# Substitutions in an antibody Fv directed at RelE

The target was the bacterial addiction module toxin RelE.

Target sequence: MKVTFAAGASGRSYFEKFIEGLSVQDRAVVLAVFKDIQDHGFDAKGCEFRPIEGKLWEIKIRAPTGGYRFFYAMFATGHIHVLHSYKKQGRKAPVKELEVARKRLREDLGHEK

Starting Fv, numbered sequentially along each chain: VH: EVQLQQSGPELVKPGASVKMSCKASGYTFTDYFMHWVKQKPGQGLEWIGYIDPDDGETKYNEKFKGKATLTSDKSSSTAYMELSSLTSEDSAVYYCARGTTMGYWGQGTLVTVSA VL: DIVMTQSPATLSVTPGDRVSLSCRASQSVDFTVHWYRQKSHESPRLLIKYASQLASGIPSRFSGSGSGSDFTLSINSVEPEDVGVYYCQNLYSDTYTFGSGTKLEIK

Modelled complex:
């Protein structure tokens, strides 16, 4: 599985910035799961995948201090593009986090043209 | 080994409610969504909804909003579905199925609605 | 809502035949189609996930193909234990619609 990450104007990915703010133990789990996704695709362990809307999907990862969510889109059968990362607080996904993912999806799909 | 053990058959009257269970074992209950699927005798499969046992988030097929209520109990690793205001159209086998790919299914719960 | 149309409704075959089962979505669903087999008096069993990925423990005689709106499940040499009803399912936009099913029978 090819995994790419949305990035800002600086070229640094939003994912890299997000994981730098995590505890050592949570970061280790998140990185290990993404490595397993690269190696085993949708058979990866320690996570669950679900569709959200249109091309937008979500990866759920449980880590030692909390639950994490990663919005992504499939750009091709063997390629996922990670758009936004957040730590889940409460029972519902925050509308603001979904809006960020929608915006970045539009931006990055537009550049694929 | 992953197992989903569903509660036994129910014979109920029109207008009543029924609550069935799906007890999970062999995996971490909160890691996967739990789906529910209806199958009328001799007919196809119809998706009802899912629950995330980790946080209680649910989603329903619009057709089943107001008919089905999904809950779960982390401490017993059990998912529940309640069907309300039963009619003969609710007579079916109801399955629980684990995960977005529905790789593991319970054995089904037969509900018979009879006057 | 997305409608999943399966054809044929019933398929009668001889063991060893190569068969193809069709599933058509009413709109594009990308690659988000799963295939299941349900034997008589049993729960459904996942065969193919995400259009073309063989599920764990499923024999290699099963394969899946397609994208967008047209999907195919193929069995390259049918065996007697393959009798049952085959369902496709889409997952597009967090909806989980099953097709009407194709019944596979042995002559």
């Amino acid at each position: 599985m090819k995994v790419t990450f949305a990035a800002g104007a600086s070229g640094r990915s939003y994912f890299e910035k997000f994981i730098e703010g995590l505890s050592v133990q949570d970061r280790a789990v998140v990185l290990a799961v993404f490595k397993d996704i690269q190696d085993h695709g949708f058979d990866a362990k320690g996570c669950e995948f679900r569709p959200i809307e249109g091309k937008l999907w979500e990866i759920k990862i449980r880590a030692p201090t909390g639950g994490y969510r990663f919005f992504y889109a499939m750009f091709a059968t063997g390629h996922i593009h990670v758009l936004h990362s957040y730590k889940k607080q409460g029972r519902k996904a925050p509308v603001k986090e979904l809006e960020v993912a929608r915006k970045r999806l539009r931006e990055d799909l537009g550049h694929e043209k | 080994e992953v197992q989903l053990q569903q509660s036994g058959p129910e014979l109920v009257k029109p207008g009543a409610s029924v609550k069935m269970s799906c007890k999970a074992s062999g995996y971490t209950f909160t890691d996967y969504f739990m789906h529910w699927v209806k199958q009328k005798p001799g007919q196809g499969l119809e998706w009802i909804g899912y629950i995330d046992p980790d946080d209680g988030e649910t989603k329903y097929n619009e057709k089943f909003k107001g008919k089905a209520t999904l809950t779960s109990d982390k401490s017993s690793s059990t998912a529940y579905m309640e069907l309300s205001s039963l009619t003969s159209e609710d007579s079916a086998v109801y399955y629980c199925a684990r995960g977005t790919t529905m790789g593991y299914w319970g054995q089904g719960t037969l509900v018979t609605v009879s006057a | 809502d997305i409608v999943m149309t399966q054809s044929p409704a019933t398929l009668s075959v001889t063991p060893g035949d190569r068969v193809s089962l069709s599933c058509r979505a009413s709109q594009s669903v990308d690659f988000t189609v799963h295939w299941y087999r349900q034997k008589s008096h049993e729960s459904p069993r996942l065969l193919i996930k995400y259009a073309s990925q063989l599920a764990s423990g499923i024999p290699s005689r099963f394969s899946g193909s397609g994208s967008g709106s047209d999907f195919t499940l193929s069995i390259n040499s049918v065996e007697p234990e393959d009798v049952g009803v085959y369902y496709c399912q889409n997952l597009y936009s967090d909806t989980y619609t099953f097709g009407s099913g194709t019944k596979l029978e042995i002559k």

All structures were computed, and the effect of each substitution was inferred from the predicted interface rather than measured.

## Heavy T100→K

Introduced into the starting design, heavy T100→K was a large setback for predicted binding. The threonine, in CDR-H3, had hydrogen-bonded to the backbone of target F49. The mutant could not be placed reliably, so a poor fit of the long, charged lysine against that strand was only an inference.

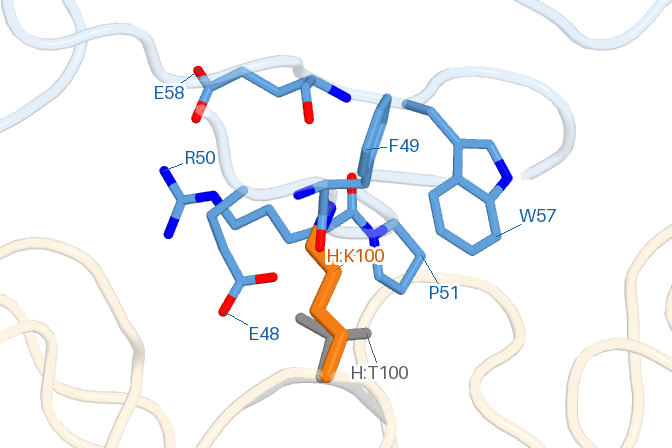
Heavy T100→K, overlaid on the earlier pose, with the old side chain gray, the new one orange, and target E48, F49, R50, P51 and W57 blue. Each close-up shows one of several predicted models, with close polar atoms joined by dashes; the text goes by what most predictions agree on, which may be fewer bonds.

## Heavy G99→D + T100→S, light F31→T + Y50→R

This mutant was predicted to be a far weaker binder than the current lead, and its binding geometry was uncertain. In CDR-L2, light Y50 had rested against target F42 and W57, an aromatic patch that arginine may have suited poorly. Heavy G99→D also risked repulsion from target E48, but neither effect was isolated.

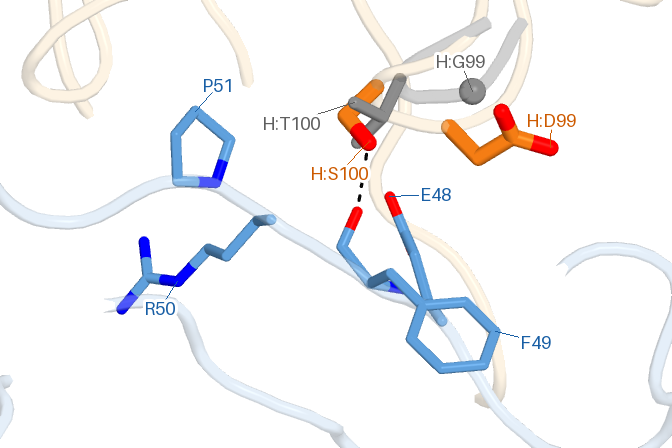
Heavy G99→D + T100→S beside target E48, F49, R50 and P51.

## Heavy D54→E + T100→K, light F31→N

These substitutions likely disfavored complex formation strongly, and no dependable pose emerged. Heavy D54 had formed a salt bridge with target R62, while light F31 had only grazed target T77. Heavy T100→K, already damaging alone, could have accounted for the result.

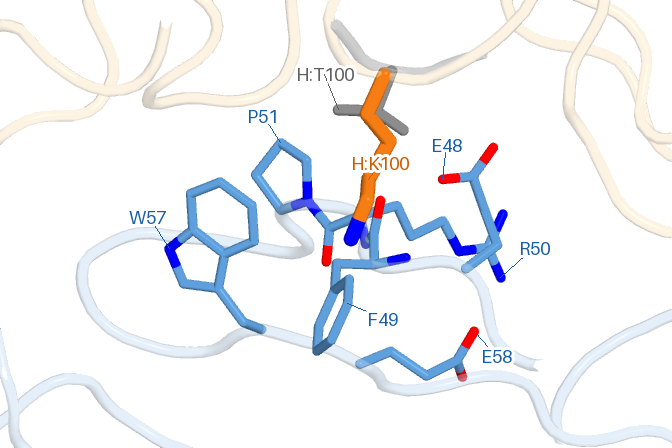
Heavy T100→K, overlaid on the earlier pose, near target E48, F49, R50 and W57.

## Heavy D52→S, light F31→Y + Y50→F + L91→Y

With these substitutions in the binder, predicted affinity fell steeply, leaving the complex poorly defined. Serine lacked the charge with which heavy D52, in CDR-H2, had paired with target K60. Tyrosine at light 91 may also have crowded target P51, though the causes could not be separated.

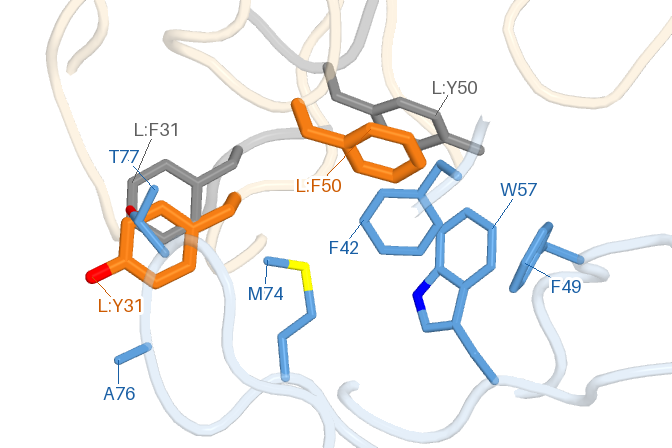
Light F31→Y + Y50→F among target F42, W57, M74, A76 and T77.

## Heavy E57→D + T100→W, light D94→N

Introduced together, these substitutions were a large setback for modelled binding. Heavy W100 lay against target E48, R50 and P51 but gave up the hydrogen bond to the F49 backbone. The shorter heavy D57 kept the salt bridge to target R50 but not K88, and light N94 loosened from target P51 and I52. Added bulk apparently did not repay these losses.

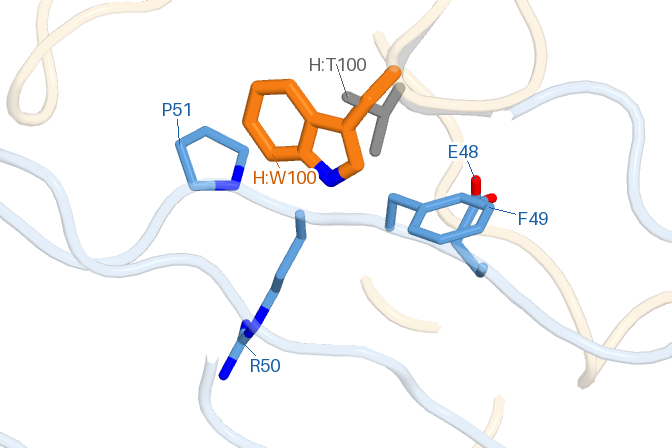
Heavy T100→W beside target E48, F49, R50 and P51.

## Heavy D31→S

The heavy D31→S mutant was predicted to be a stronger binder and replaced the starting design as the current lead. At this CDR-H1 position, both residues only skirted target E48, K60 and R62. The backbone of heavy F33 gained a hydrogen bond to target E48, although other contacts lapsed, including the salt bridge from light D30 to target K55. Removing a negative charge near target E48 may have eased the loop's approach.

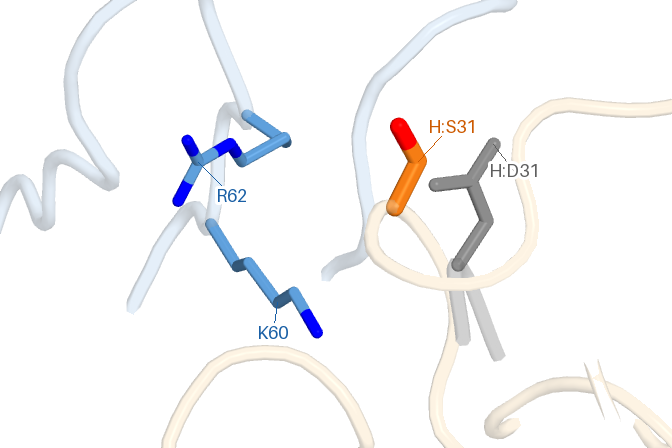
Heavy D31→S near target K60 and R62.

## Heavy F33→Y, light S52→N + S93→N

These substitutions likely favored complex formation, and all were carried forward. Heavy Y33 kept the ring's contacts, reached target K60 and added a hydrogen bond to target R50. In CDR-L3, light N93 bonded to the backbone of target G54, which the lead's serine had only brushed. Light N52 made no lasting contact, while light D94 gained a backbone-to-backbone hydrogen bond with target P51. No single substitution could be credited.

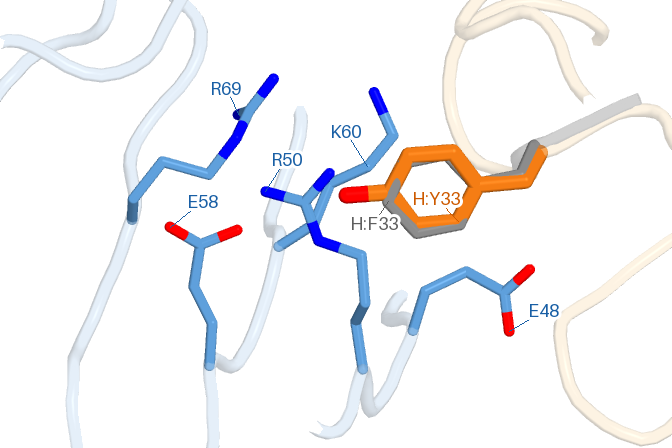
Heavy F33→Y among target E48, R50, E58, K60 and R69.

## Heavy Y32→K + Y33→F, light L91→V + Y92→R

When these substitutions entered the binder, predicted affinity rose, and the mutant became the current lead. Heavy K32 exchanged tyrosine's hydrogen bond to the target G46 backbone for bonds to the A44 and C47 backbones, staying against E48. An ammonium group plausibly suited these carbonyls and the nearby acid.

Light V91 added target W57 to its P51 contact, and light R92 lay against target G54 as tyrosine had. Restoring heavy F33 removed the hydroxyl bond to target R50. The gain belonged to the combination.

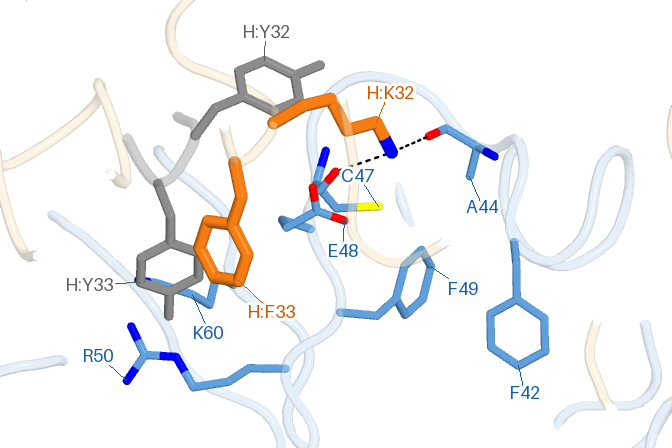
Heavy Y32→K + Y33→F with target A44, C47, E48, R50 and K60.

## Heavy Y50→L, light Y50→F + R92→D

Introduced into the new lead, this combination was a setback for predicted binding. Leucine at heavy 50 could not supply tyrosine's hydrogen bond to target R50, and light D92 drew back from target G54. Light F50 preserved the packing with target F42, W57 and M74, making the other substitutions the likelier causes.

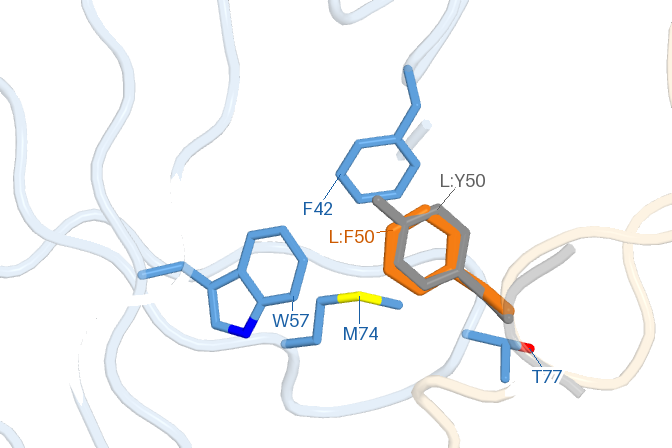
Light Y50→F beside target F42, W57, M74 and T77.

## Light F31→Y

The light F31→Y mutant was about equal in predicted binding to the current lead, which was retained. This CDR-L1 ring still covered target M74 and A76, though no longer T77, and neighboring contacts shifted. The added hydroxyl seemed tolerated without offering any net benefit.

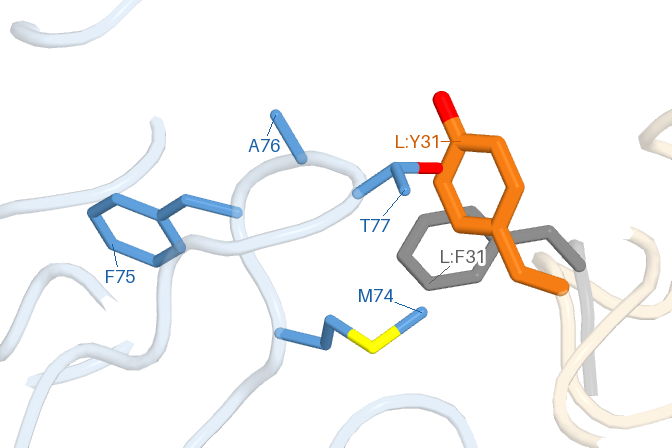
Light F31→Y beside target M74, F75, A76 and T77.

## Heavy F33→M

Heavy F33→M likely disfavored complex formation. Methionine kept the backbone hydrogen bond to target E48 and the packing with E48 and R50, but lost K60. Heavy K32 also slipped off target E48. A flat, rigid ring probably supported these long target side chains better than a flexible thioether did.

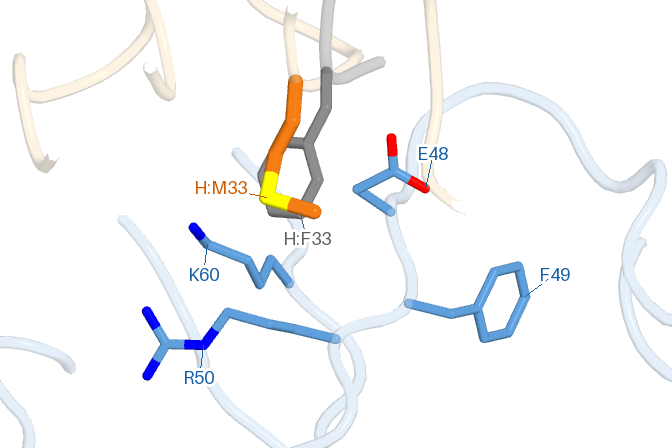
Heavy F33→M with target E48, F49, R50 and K60.

## Heavy F33→Y, light Q53→D + N93→D

With these substitutions in place, predicted affinity fell. Heavy Y33 regained its hydrogen bond to target R50 but left K60, and heavy K32 lost its bond to target A44. Light D93 still bonded to target G54, whereas light D53 lost glutamine's bond to the target T77 backbone, perhaps through shorter reach. Tyrosine at heavy 33 had now accompanied both a gain and a loss, leaving its own effect unresolved.

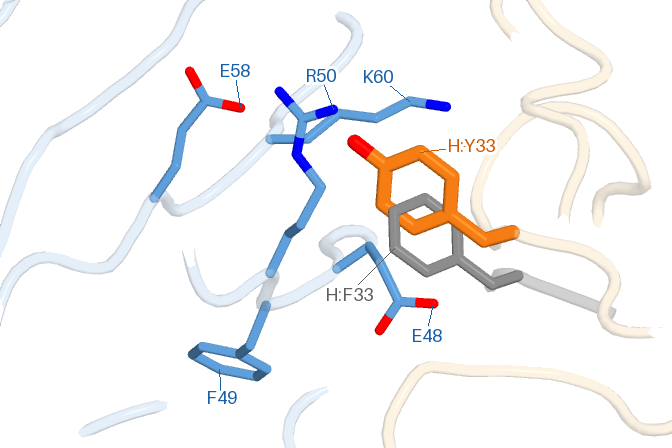
Heavy F33→Y with target E48, F49, R50, E58 and K60.

## Heavy S31→M + F33→D, light Y50→W

Introduced into the current lead, these substitutions were a large setback for computed binding. Heavy D33 formed salt bridges with target R50 and K60, but sacrificed the ring's packing and set a negative charge beside target E48, probably a costly exchange. Heavy M31 met target G46 as serine had, while light W50 lost contact with target M74.

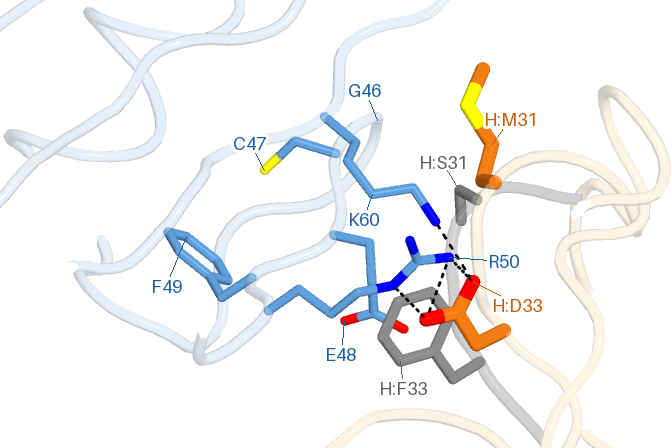
Heavy S31→M + F33→D near target G46, E48, R50 and K60.

## Heavy F33→D + D54→W + G99→N

This mutant was predicted to bind far more weakly than the current lead. Heavy D33 again paired with target R50 and K60 while sitting close to the like-charged E48. Heavy W54 replaced a salt bridge to target R62 with simple packing, and heavy N99 remained marginal. The recurrence cast suspicion on aspartate at heavy 33, although it was never tested alone.

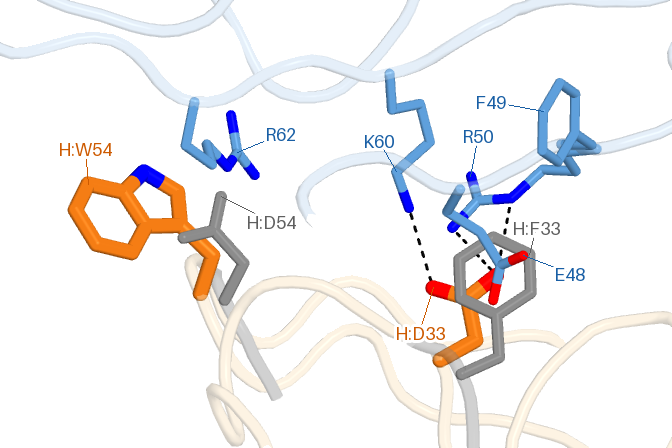
Heavy F33→D + D54→W near target E48, R50, K60 and R62.

## Heavy E57→R, light T32→V + R92→T

These substitutions likely disfavored complex formation. Reversing the charge at heavy 57 removed salt bridges to target R50 and K60 and placed arginine against R50, plausibly causing repulsion. Light V32 maintained the contact with target W57, but the shorter light T92 no longer reached target G54.

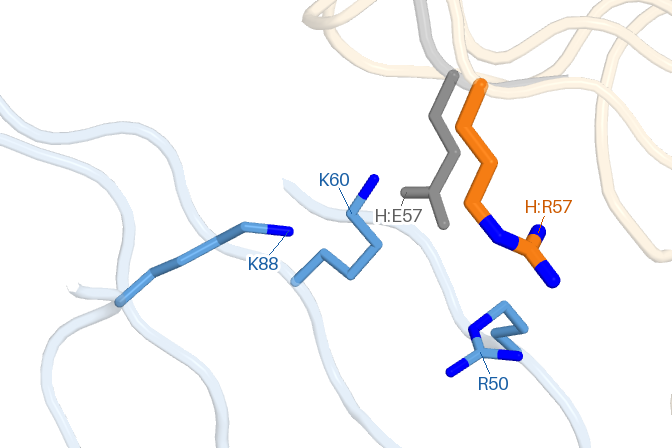
Heavy E57→R with target R50, K60 and K88.

## Light Y96→F

When light Y96→F was put into the binder, predicted affinity roughly held, and the current lead was kept. Either ring rested on target P51, suggesting that this CDR-L3 contact had little need of the hydroxyl.

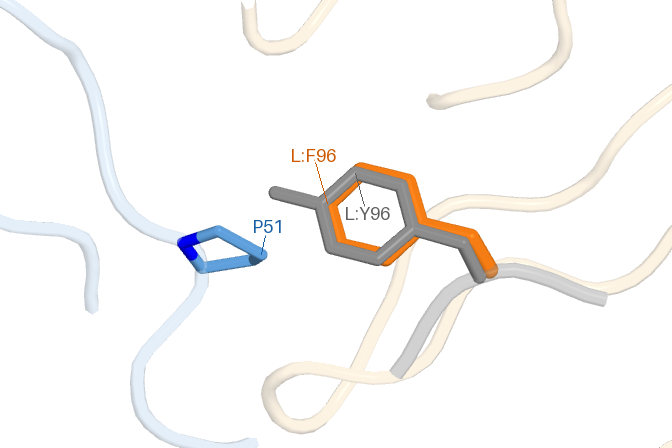
Light Y96→F beside target P51.

## The resulting design

The best design came from heavy Y32→K + Y33→F with light L91→V + Y92→R. Relative to the start, it carried heavy D31→S + Y32→K and light S52→N + L91→V + Y92→R + S93→N. Its predicted binding was far better, and its interface was modelled with confidence.

Final sequence: VH: EVQLQQSGPELVKPGASVKMSCKASGYTFTSKFMHWVKQKPGQGLEWIGYIDPDDGETKYNEKFKGKATLTSDKSSSTAYMELSSLTSEDSAVYYCARGTTMGYWGQGTLVTVSA VL: DIVMTQSPATLSVTPGDRVSLSCRASQSVDFTVHWYRQKSHESPRLLIKYANQLASGIPSRFSGSGSGSDFTLSINSVEPEDVGVYYCQNVRNDTYTFGSGTKLEIK

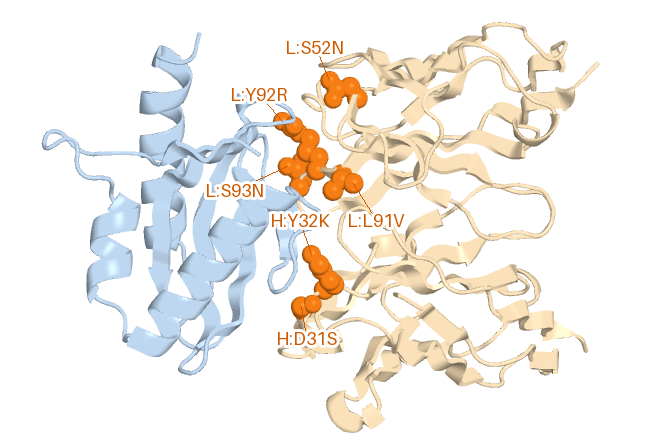
The final complex, with RelE pale blue, the Fv pale orange and side chains that differ from the start as orange spheres.

## What the predictions favored against RelE

Along the target's E48–P51 strand, the predictions favored a small hydrogen-bonding threonine at heavy 100, an aromatic ring at heavy 33 and a tyrosine at heavy 50 bonded to target R50. Near target E48, they favored neutral serine at heavy 31 and, within a combination, lysine at heavy 32. Acids at heavy 52, 54, 55 and 57 complemented the basic target residues R50, K60, R62, R69 and K88.

In the favored light chain, rings at 31, 50 and 96 and valine at 91 covered target F42, P51, W57 and M74, with the ring hydroxyl optional at light 31 and 96. Amides at light 52, 53 and 93 hydrogen-bonded to the target loops at T77 and G54, while a long side chain at light 92 reached G54.

The clearest things to avoid were lysine at heavy 100 and methionine at heavy 33, each unfavorable alone. Combined substitutions also argued against tryptophan at heavy 100, aspartate at heavy 33 and removal of the CDR-H2 acids. New salt bridges did not ensure better predicted binding when they came with lost packing and a like charge nearby.